# Nanobody substitutions at a helical site on a Streptomyces Smr/MutS family protein

A phenylalanine projecting from a helix marked the modelled binding site on the target, an Smr/MutS family protein from Streptomyces.

Target sequence: MHPIFRNNRDIELALRETLFRAASTGVDVVEIIPGKGTGRLKKRVLTFLAQRHIKKLYLRVETDATNAGRILVHLR

Starting nanobody: QVQLQESGGGLVQAGGSLRLSCAASGNISDINIMGWYRQAPGKERELVAGIISDGDTGYADSVKGRFTISRDNAKNTVYLQMNSLKPEDTAVYYCAVRVRNPRRSDTYENYWGQGTQVTVSS

Folding the sequences together gives this model.
């Protein structure tokens, strides 16, 4: 799913809801594509994922510097 | 293997209340997430409420303030208290759980119940 939000609070709420739902339903991986900007959104997403209450929803985070900085969140 | 048994569904008039229960049994060591989903005819299954082992919760916007999820870790049971029911709450309600899989070290498995019908009449 590609988020269309730009507001910080909207992004974090949508991400938490997405991760919660994915974890609850058995999805393997959530792909987050912050876009081809300056990397600012990617850093914001990574900071959000590092929060303790969000870490409970996933197993690990994988980043790919070669593909617009996409982020893979492994749930299983 | 984990098995889920939902109960508490039924027919209720608008404004009424129901309490759903879902008991998990089988080879269970650690239930990470327990939750409720619902599916009305012609609609996609949607998250209603979920609760993590540490007590954190999540609710669909459509049920906030009316529904309360809770869990009893000793009984491996999750509850959904549904108050102020509306006809649009009519659906089959499914219990789902996320359980840590000790055989595959640091992985999770997800299990679903068979569903319980909730019908809210006007």
């Amino acid at each position: 799913m590609h988020p269309i939000f730009r507001n910080n609070r909207d992004i974090e709420l949508a991400l938490r809801e997405t991760l919660f739902r994915a974890a609850s339903t058995g999805v393997d991986v959530v792909e987050i594509i912050p876009g081809k900007g300056t990397g600012r959104l990617k850093k914001r997403v990574l900071t959000f994922l590092a929060q303790r209450h969000i870490k409970k929803l996933y197993l690990r985070v994988e980043t790919d510097a070669t593909n617009a900085g996409r982020i893979l969140v492994h749930l299983r | 293997q984990v098995q889920l048994q939902e109960s508490g569904g039924g027919l209720v008039q608008a404004g009424g209340s129901l309490r759903l229960s879902c008991a998990a049994s089988g080879n269970i060591s650690d239930i990470n997430i327990m939750g409720w989903y619902r599916q009305a005819p012609g609609k996609e299954r949607e998250l209603v409420a979920g609760i993590i082992s540490d007590g954190d919760t999540g609710y669909a916007d459509s049920v906030k303030g009316r529904f309360t999820i809770s869990r009893d870790n000793a009984k491996n049971t999750v509850y959904l208290q549904m108050n102020s029911l509306k006809p649009e709450d009519t659906a089959v309600y499914y219990c789902a759980v996320r359980v840590r899989n000790p055989r595959r070290s640091d992985t999770y498995e997800n299990y679903w119940g068979q569903g319980t019908q909730v019908t809210v009449s006007s």

In the starting model, target Phe20 lay against binder Ile33 (CDR1) and Ile52 (CDR2), while CDR3 reached the end of that helix and the nearby backbone. Numbering is sequential along each chain and follows no antibody scheme. All structures and changes in binding were computed, and none was checked by experiment. Each mutant was compared with the parent sequence, the best design up to that point.

## 1. I33H+D106I

I33H+D106I was predicted to destabilize the complex greatly. Binder Ile33 had rested on target Phe20 and Ala23, whereas binder Asp106 had only grazed target Leu59. The mutant could not be placed reliably. A polar histidine may suit that nonpolar patch poorly, but the two substitutions were not separated.

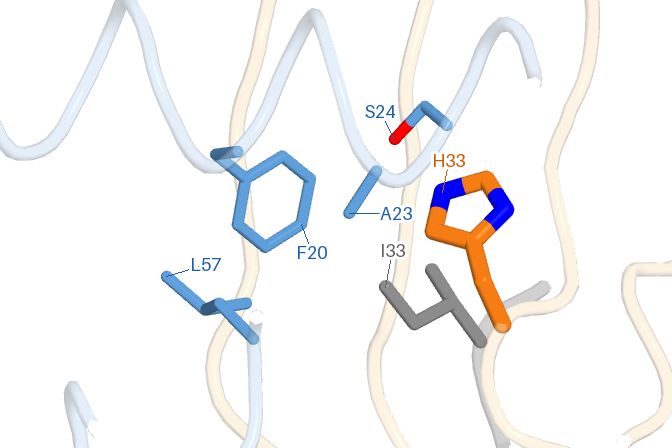
I33H beside target Phe20 and Ala23, with the old side chain gray, the new one orange and target residues blue. Throughout, dashed lines are the polar contacts of just the one model drawn; the description keeps to bonds found in a majority of the models.

## 2. I33L+Y108W

I33L+Y108W came out behind in the prediction. Leucine retained hydrophobic character beside target Phe20 and Ala23 but moved the branch point, and tryptophan enlarged the CDR3 ring that had met target Leu59. Either change of shape could have been responsible, and no dependable structure emerged to distinguish them.

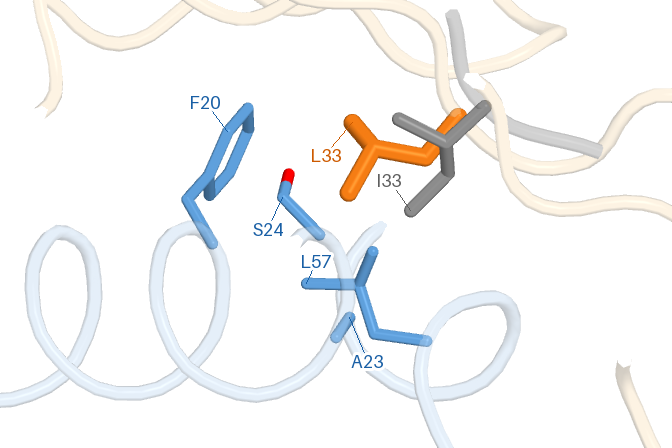
I33L near target Phe20, Ala23, Ser24 and Leu57.

## 3. Y108M

Y108M alone fell far behind in the prediction. Binder Tyr108 had lain against target Leu59, and with methionine the binding geometry became uncertain. A flexible chain probably could not replace the flat ring or its hydroxyl.

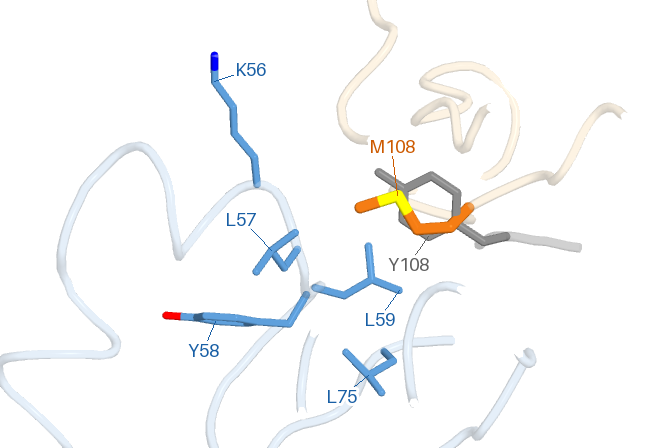
Y108M with target Lys56, Leu57, Tyr58 and Leu59.

## 4. I51K

I51K left predicted stability about unchanged and was not kept. Both side chains at this CDR2 position only brushed target Phe20, which may explain why a charge was tolerated. Binder Asp54 lost its salt bridge to target Lys56, while binder Asn32 and Asp54 gained hydrogen bonds to that residue and binder Ile52 reached target Leu57.

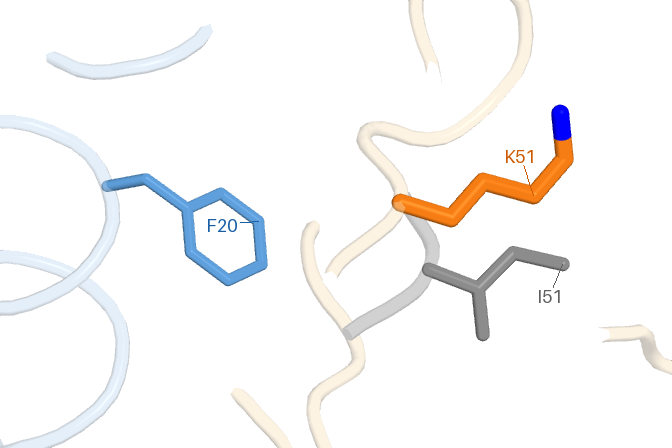
I51K near target Phe20.

## 5. R98F

A large destabilization was predicted for R98F. Arg98, in the binder's CDR3, had contacted target Ala23 and hydrogen-bonded to the backbone of target Leu57 and Leu75. A phenyl ring cannot donate such bonds, a likely reason why the mutant found no convincing placement.

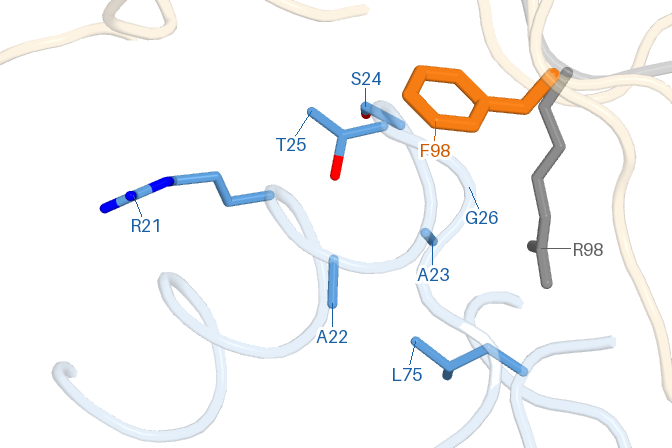
R98F laid onto the parent pose, near target Ala23, Ser24 and Leu75.

## 6. R98N+N110L

R98N+N110L came out far behind in the prediction, with no reliable bound structure. Asparagine was probably too short to reach the target backbone as binder Arg98 had. Leucine, in turn, lacked the amide of binder Asn110, which had bonded to the backbone of target Ala23 and Ser24. Either loss could have mattered.

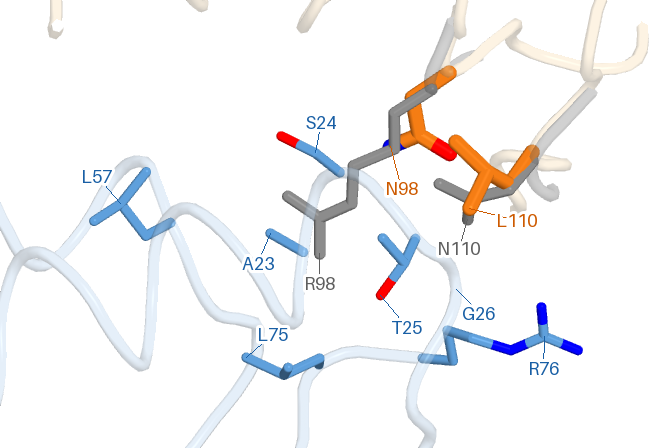
R98N+N110L laid onto the parent pose, with target Ala23, Ser24, Leu57 and Leu75.

## 7. T107S

The prediction put T107S about level with the parent sequence, which was retained. Binder Thr107 had skimmed target Leu59 and Arg76, and serine skimmed only Leu59. The methyl group apparently contributed little at this edge of the interface.

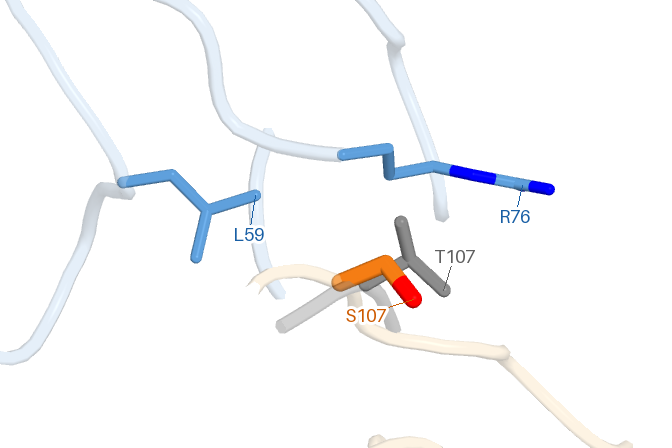
T107S beside target Leu59 and Arg76.

## 8. G50I+D54E

G50I+D54E was predicted to destabilize the complex strongly, and its arrangement was unresolved. Binder Gly50 had sat just within reach of target Phe20, where isoleucine might crowd the interface. Glutamate preserved the charge of binder Asp54, but its extra length might have disturbed the salt bridge to target Lys56.

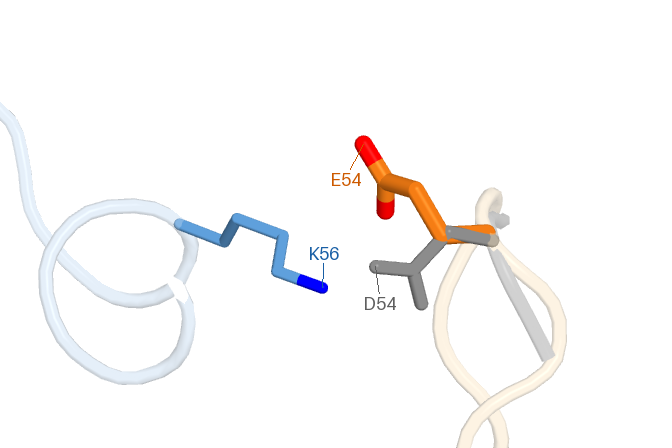
D54E laid onto the parent pose, beside target Lys56.

## 9. R98Y+D106V

R98Y+D106V trailed far behind in the prediction and gave no trustworthy structure. Tyrosine offers one hydroxyl in place of the several donors that binder Arg98 presented to the target backbone. That loss seemed the likelier cause, since binder Asp106 scarcely met target Leu59, although an effect of valine was not excluded.

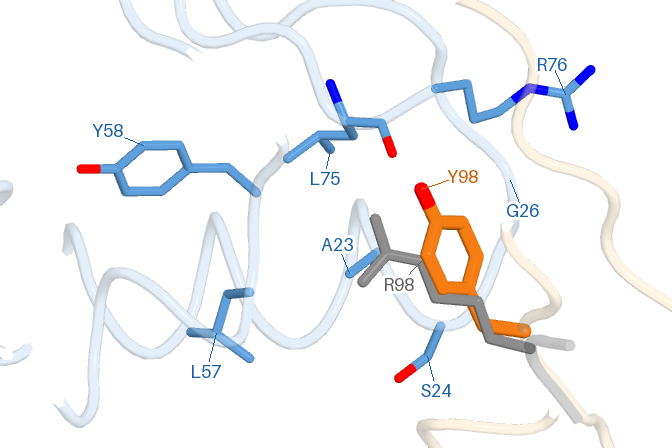
R98Y laid onto the parent pose, near target Ala23, Leu57 and Leu75.

## 10. G58L

G58L was predicted to stabilize the complex greatly, and this mutant became the parent sequence. Binder Gly58 in CDR2 had hardly reached target Phe20, whereas leucine lay against target Arg16, Glu17 and Phe20. It probably filled a vacant space, covering the ring and the aliphatic stems of its charged neighbours. Elsewhere, binder Asn32 bonded to the backbone of target Lys56 and binder Ile52 met target Leu57, while binder Tyr37 lost its packing against target Ser24.

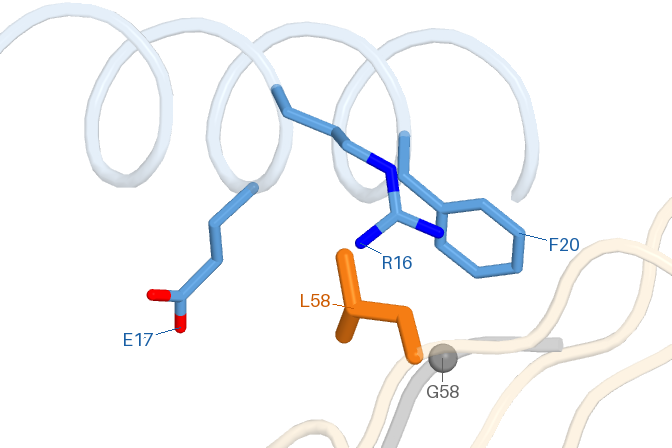
G58L with target Arg16, Glu17 and Phe20.

## 11. I33A+N110L

I33A+N110L came out far behind the new parent sequence in the prediction. Alanine removed most of the side chain that had covered target Phe20, Ala23 and Ser24. Leucine could not reproduce the bonds from binder Asn110 to the end of the same helix. No credible placement was found, and the share of each substitution remained unknown.

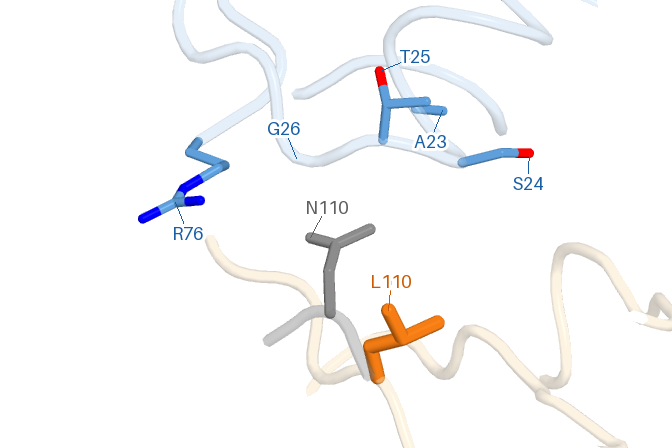
N110L near target Ala23, Ser24 and Gly26.

## 12. N32T+I52F

N32T+I52F came out ahead in the prediction, and both substitutions were carried forward. Binder Phe52 kept isoleucine's contacts with target Phe20 and Leu57 and added Arg16, His53 and Ile54, spanning two helical segments. Binder Thr32 rested against target Lys56 in place of a hydrogen bond to its backbone.

Binder Asp30 gained a salt bridge to target Lys56 and binder Asp54 a hydrogen bond to target His53, though some packing was lost, including that of binder Leu58 against target Glu17. The broader ring plausibly helped, but it was not tested alone.

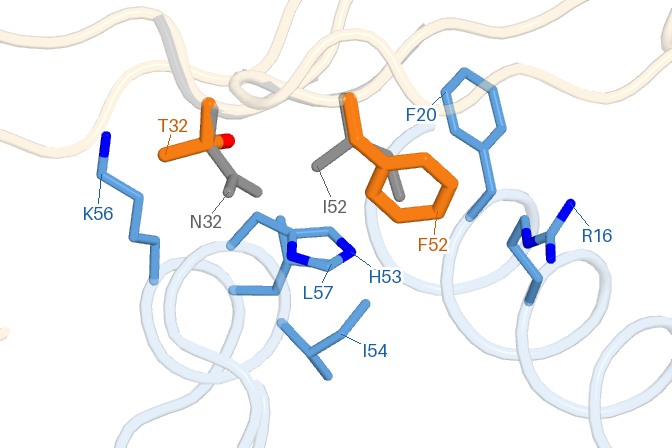
N32T+I52F with the old binder laid onto the new pose, showing target Arg16, Phe20, His53 and Lys56.

## 13. F52L+N110F

For F52L+N110F, the prediction was a large destabilization. Binder Leu52 reached only target Phe20 and Leu57. Binder Phe110 leaned on target Thr25 and Gly26 but forfeited the hydrogen bonds to Ala23, Ser24 and Arg76. The nanobody shifted, parting its Ile33 from target Phe20 and its Asp30 from target Lys56. New contacts by binder Tyr37 and Asp54 apparently did not compensate.

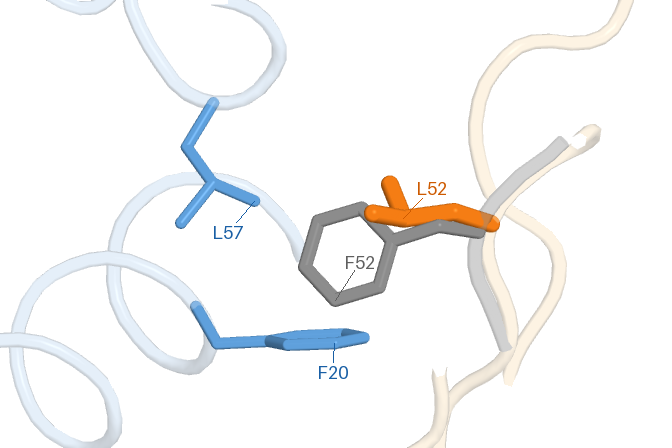
F52L with the old binder laid onto the new pose, beside target Phe20 and Leu57.

## 14. S53N+L58S

S53N+L58S finished far behind in the prediction. Binder Ser58 still met target Phe20 but no longer Arg16, and binder Asn53 lost serine's faint contacts with target His53 and Lys56. Salt bridges also rearranged, with binder Asp54 and Asp56 gaining partners as Asp30 lost its own. Given the G58L result, removing leucine was the more probable cause.

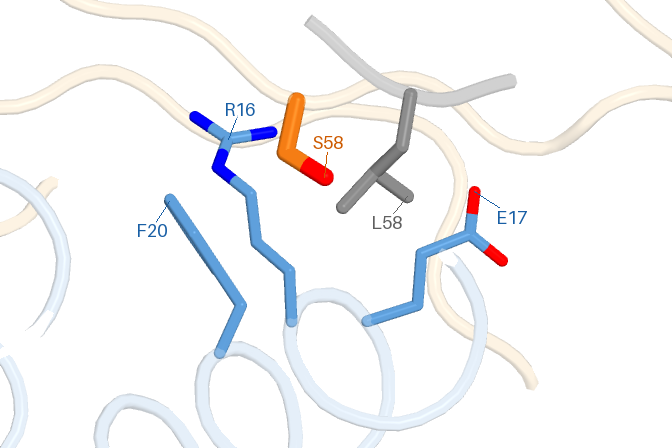
L58S with target Arg16, Glu17 and Phe20.

## 15. G50D

G50D was predicted to destabilize the complex severely. It placed a carboxylate where binder Gly50 had lightly touched target Phe20, and no well-defined binding mode remained. Burying a charge may have been costly, although lack of room would fit both this mutant and the one containing G50I.

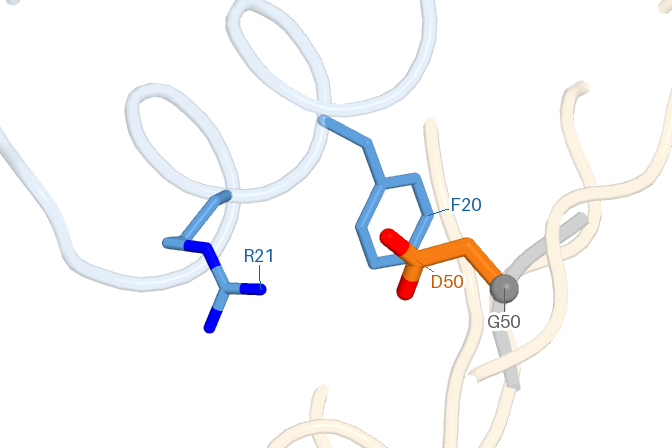
G50D laid onto the parent pose, near target Phe20 and Arg21.

## 16. R98M

R98M lagged far behind in the prediction. Methionine contacted target Ala23 and Ser24 but lost arginine's hydrogen bonds to the backbone of target Ala23, Leu57 and Leu75. Those bonds seemingly outweighed any relief from removing a positive charge near target Arg76.

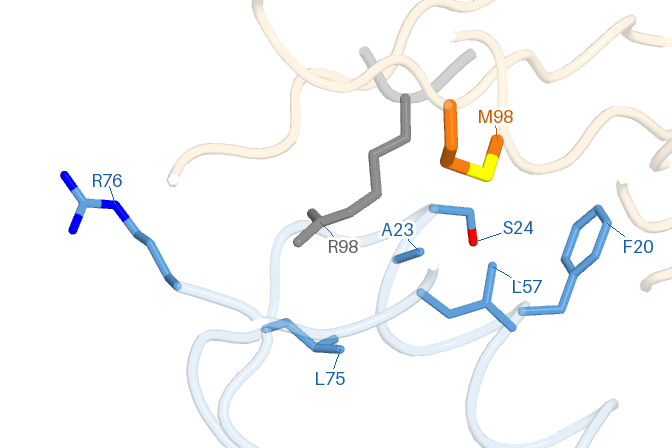
R98M with target Ala23, Ser24, Leu57, Leu75 and Arg76.

## The resulting design and the target's preferences

The best design carried N32T+I52F+G58L and came out far ahead of the starting nanobody in the prediction, with a confidently modelled interface.

Final sequence: QVQLQESGGGLVQAGGSLRLSCAASGNISDITIMGWYRQAPGKERELVAGIFSDGDTLYADSVKGRFTISRDNAKNTVYLQMNSLKPEDTAVYYCAVRVRNPRRSDTYENYWGQGTQVTVSS

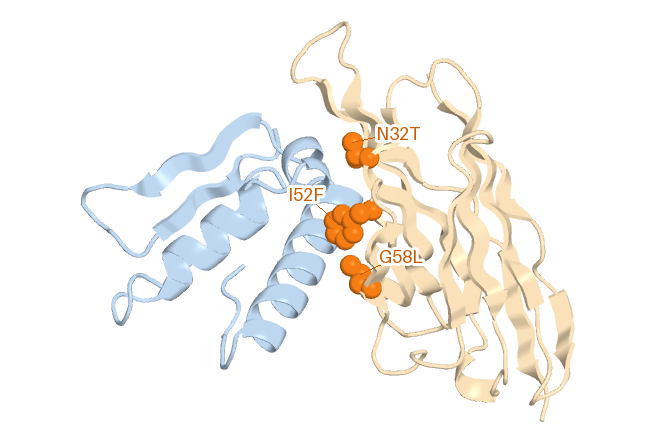
The final complex, with the target pale blue, the binder pale orange and the side chains changed by N32T+I52F+G58L as orange spheres.

The predictions favored broad hydrophobic cover around target Phe20, provided by binder Ile33, an aromatic ring at 52 and leucine at 58. Of these, only Leu58 was supported by a single substitution. They also favored hydrogen-bond donors facing the target's exposed backbone: arginine at binder position 98, where every replacement fell far behind, and probably asparagine at 110, which was changed only in pairs. Tyrosine was preferred at binder position 108, beside target Leu59, and binder aspartates complemented target His53 and Lys56.

The predictions argued against trading those donors for nonpolar side chains, shrinking binder positions 33, 52 or 58, and adding bulk or charge at binder Gly50. The substitutions tried at peripheral binder positions 51 and 107 made little predicted difference.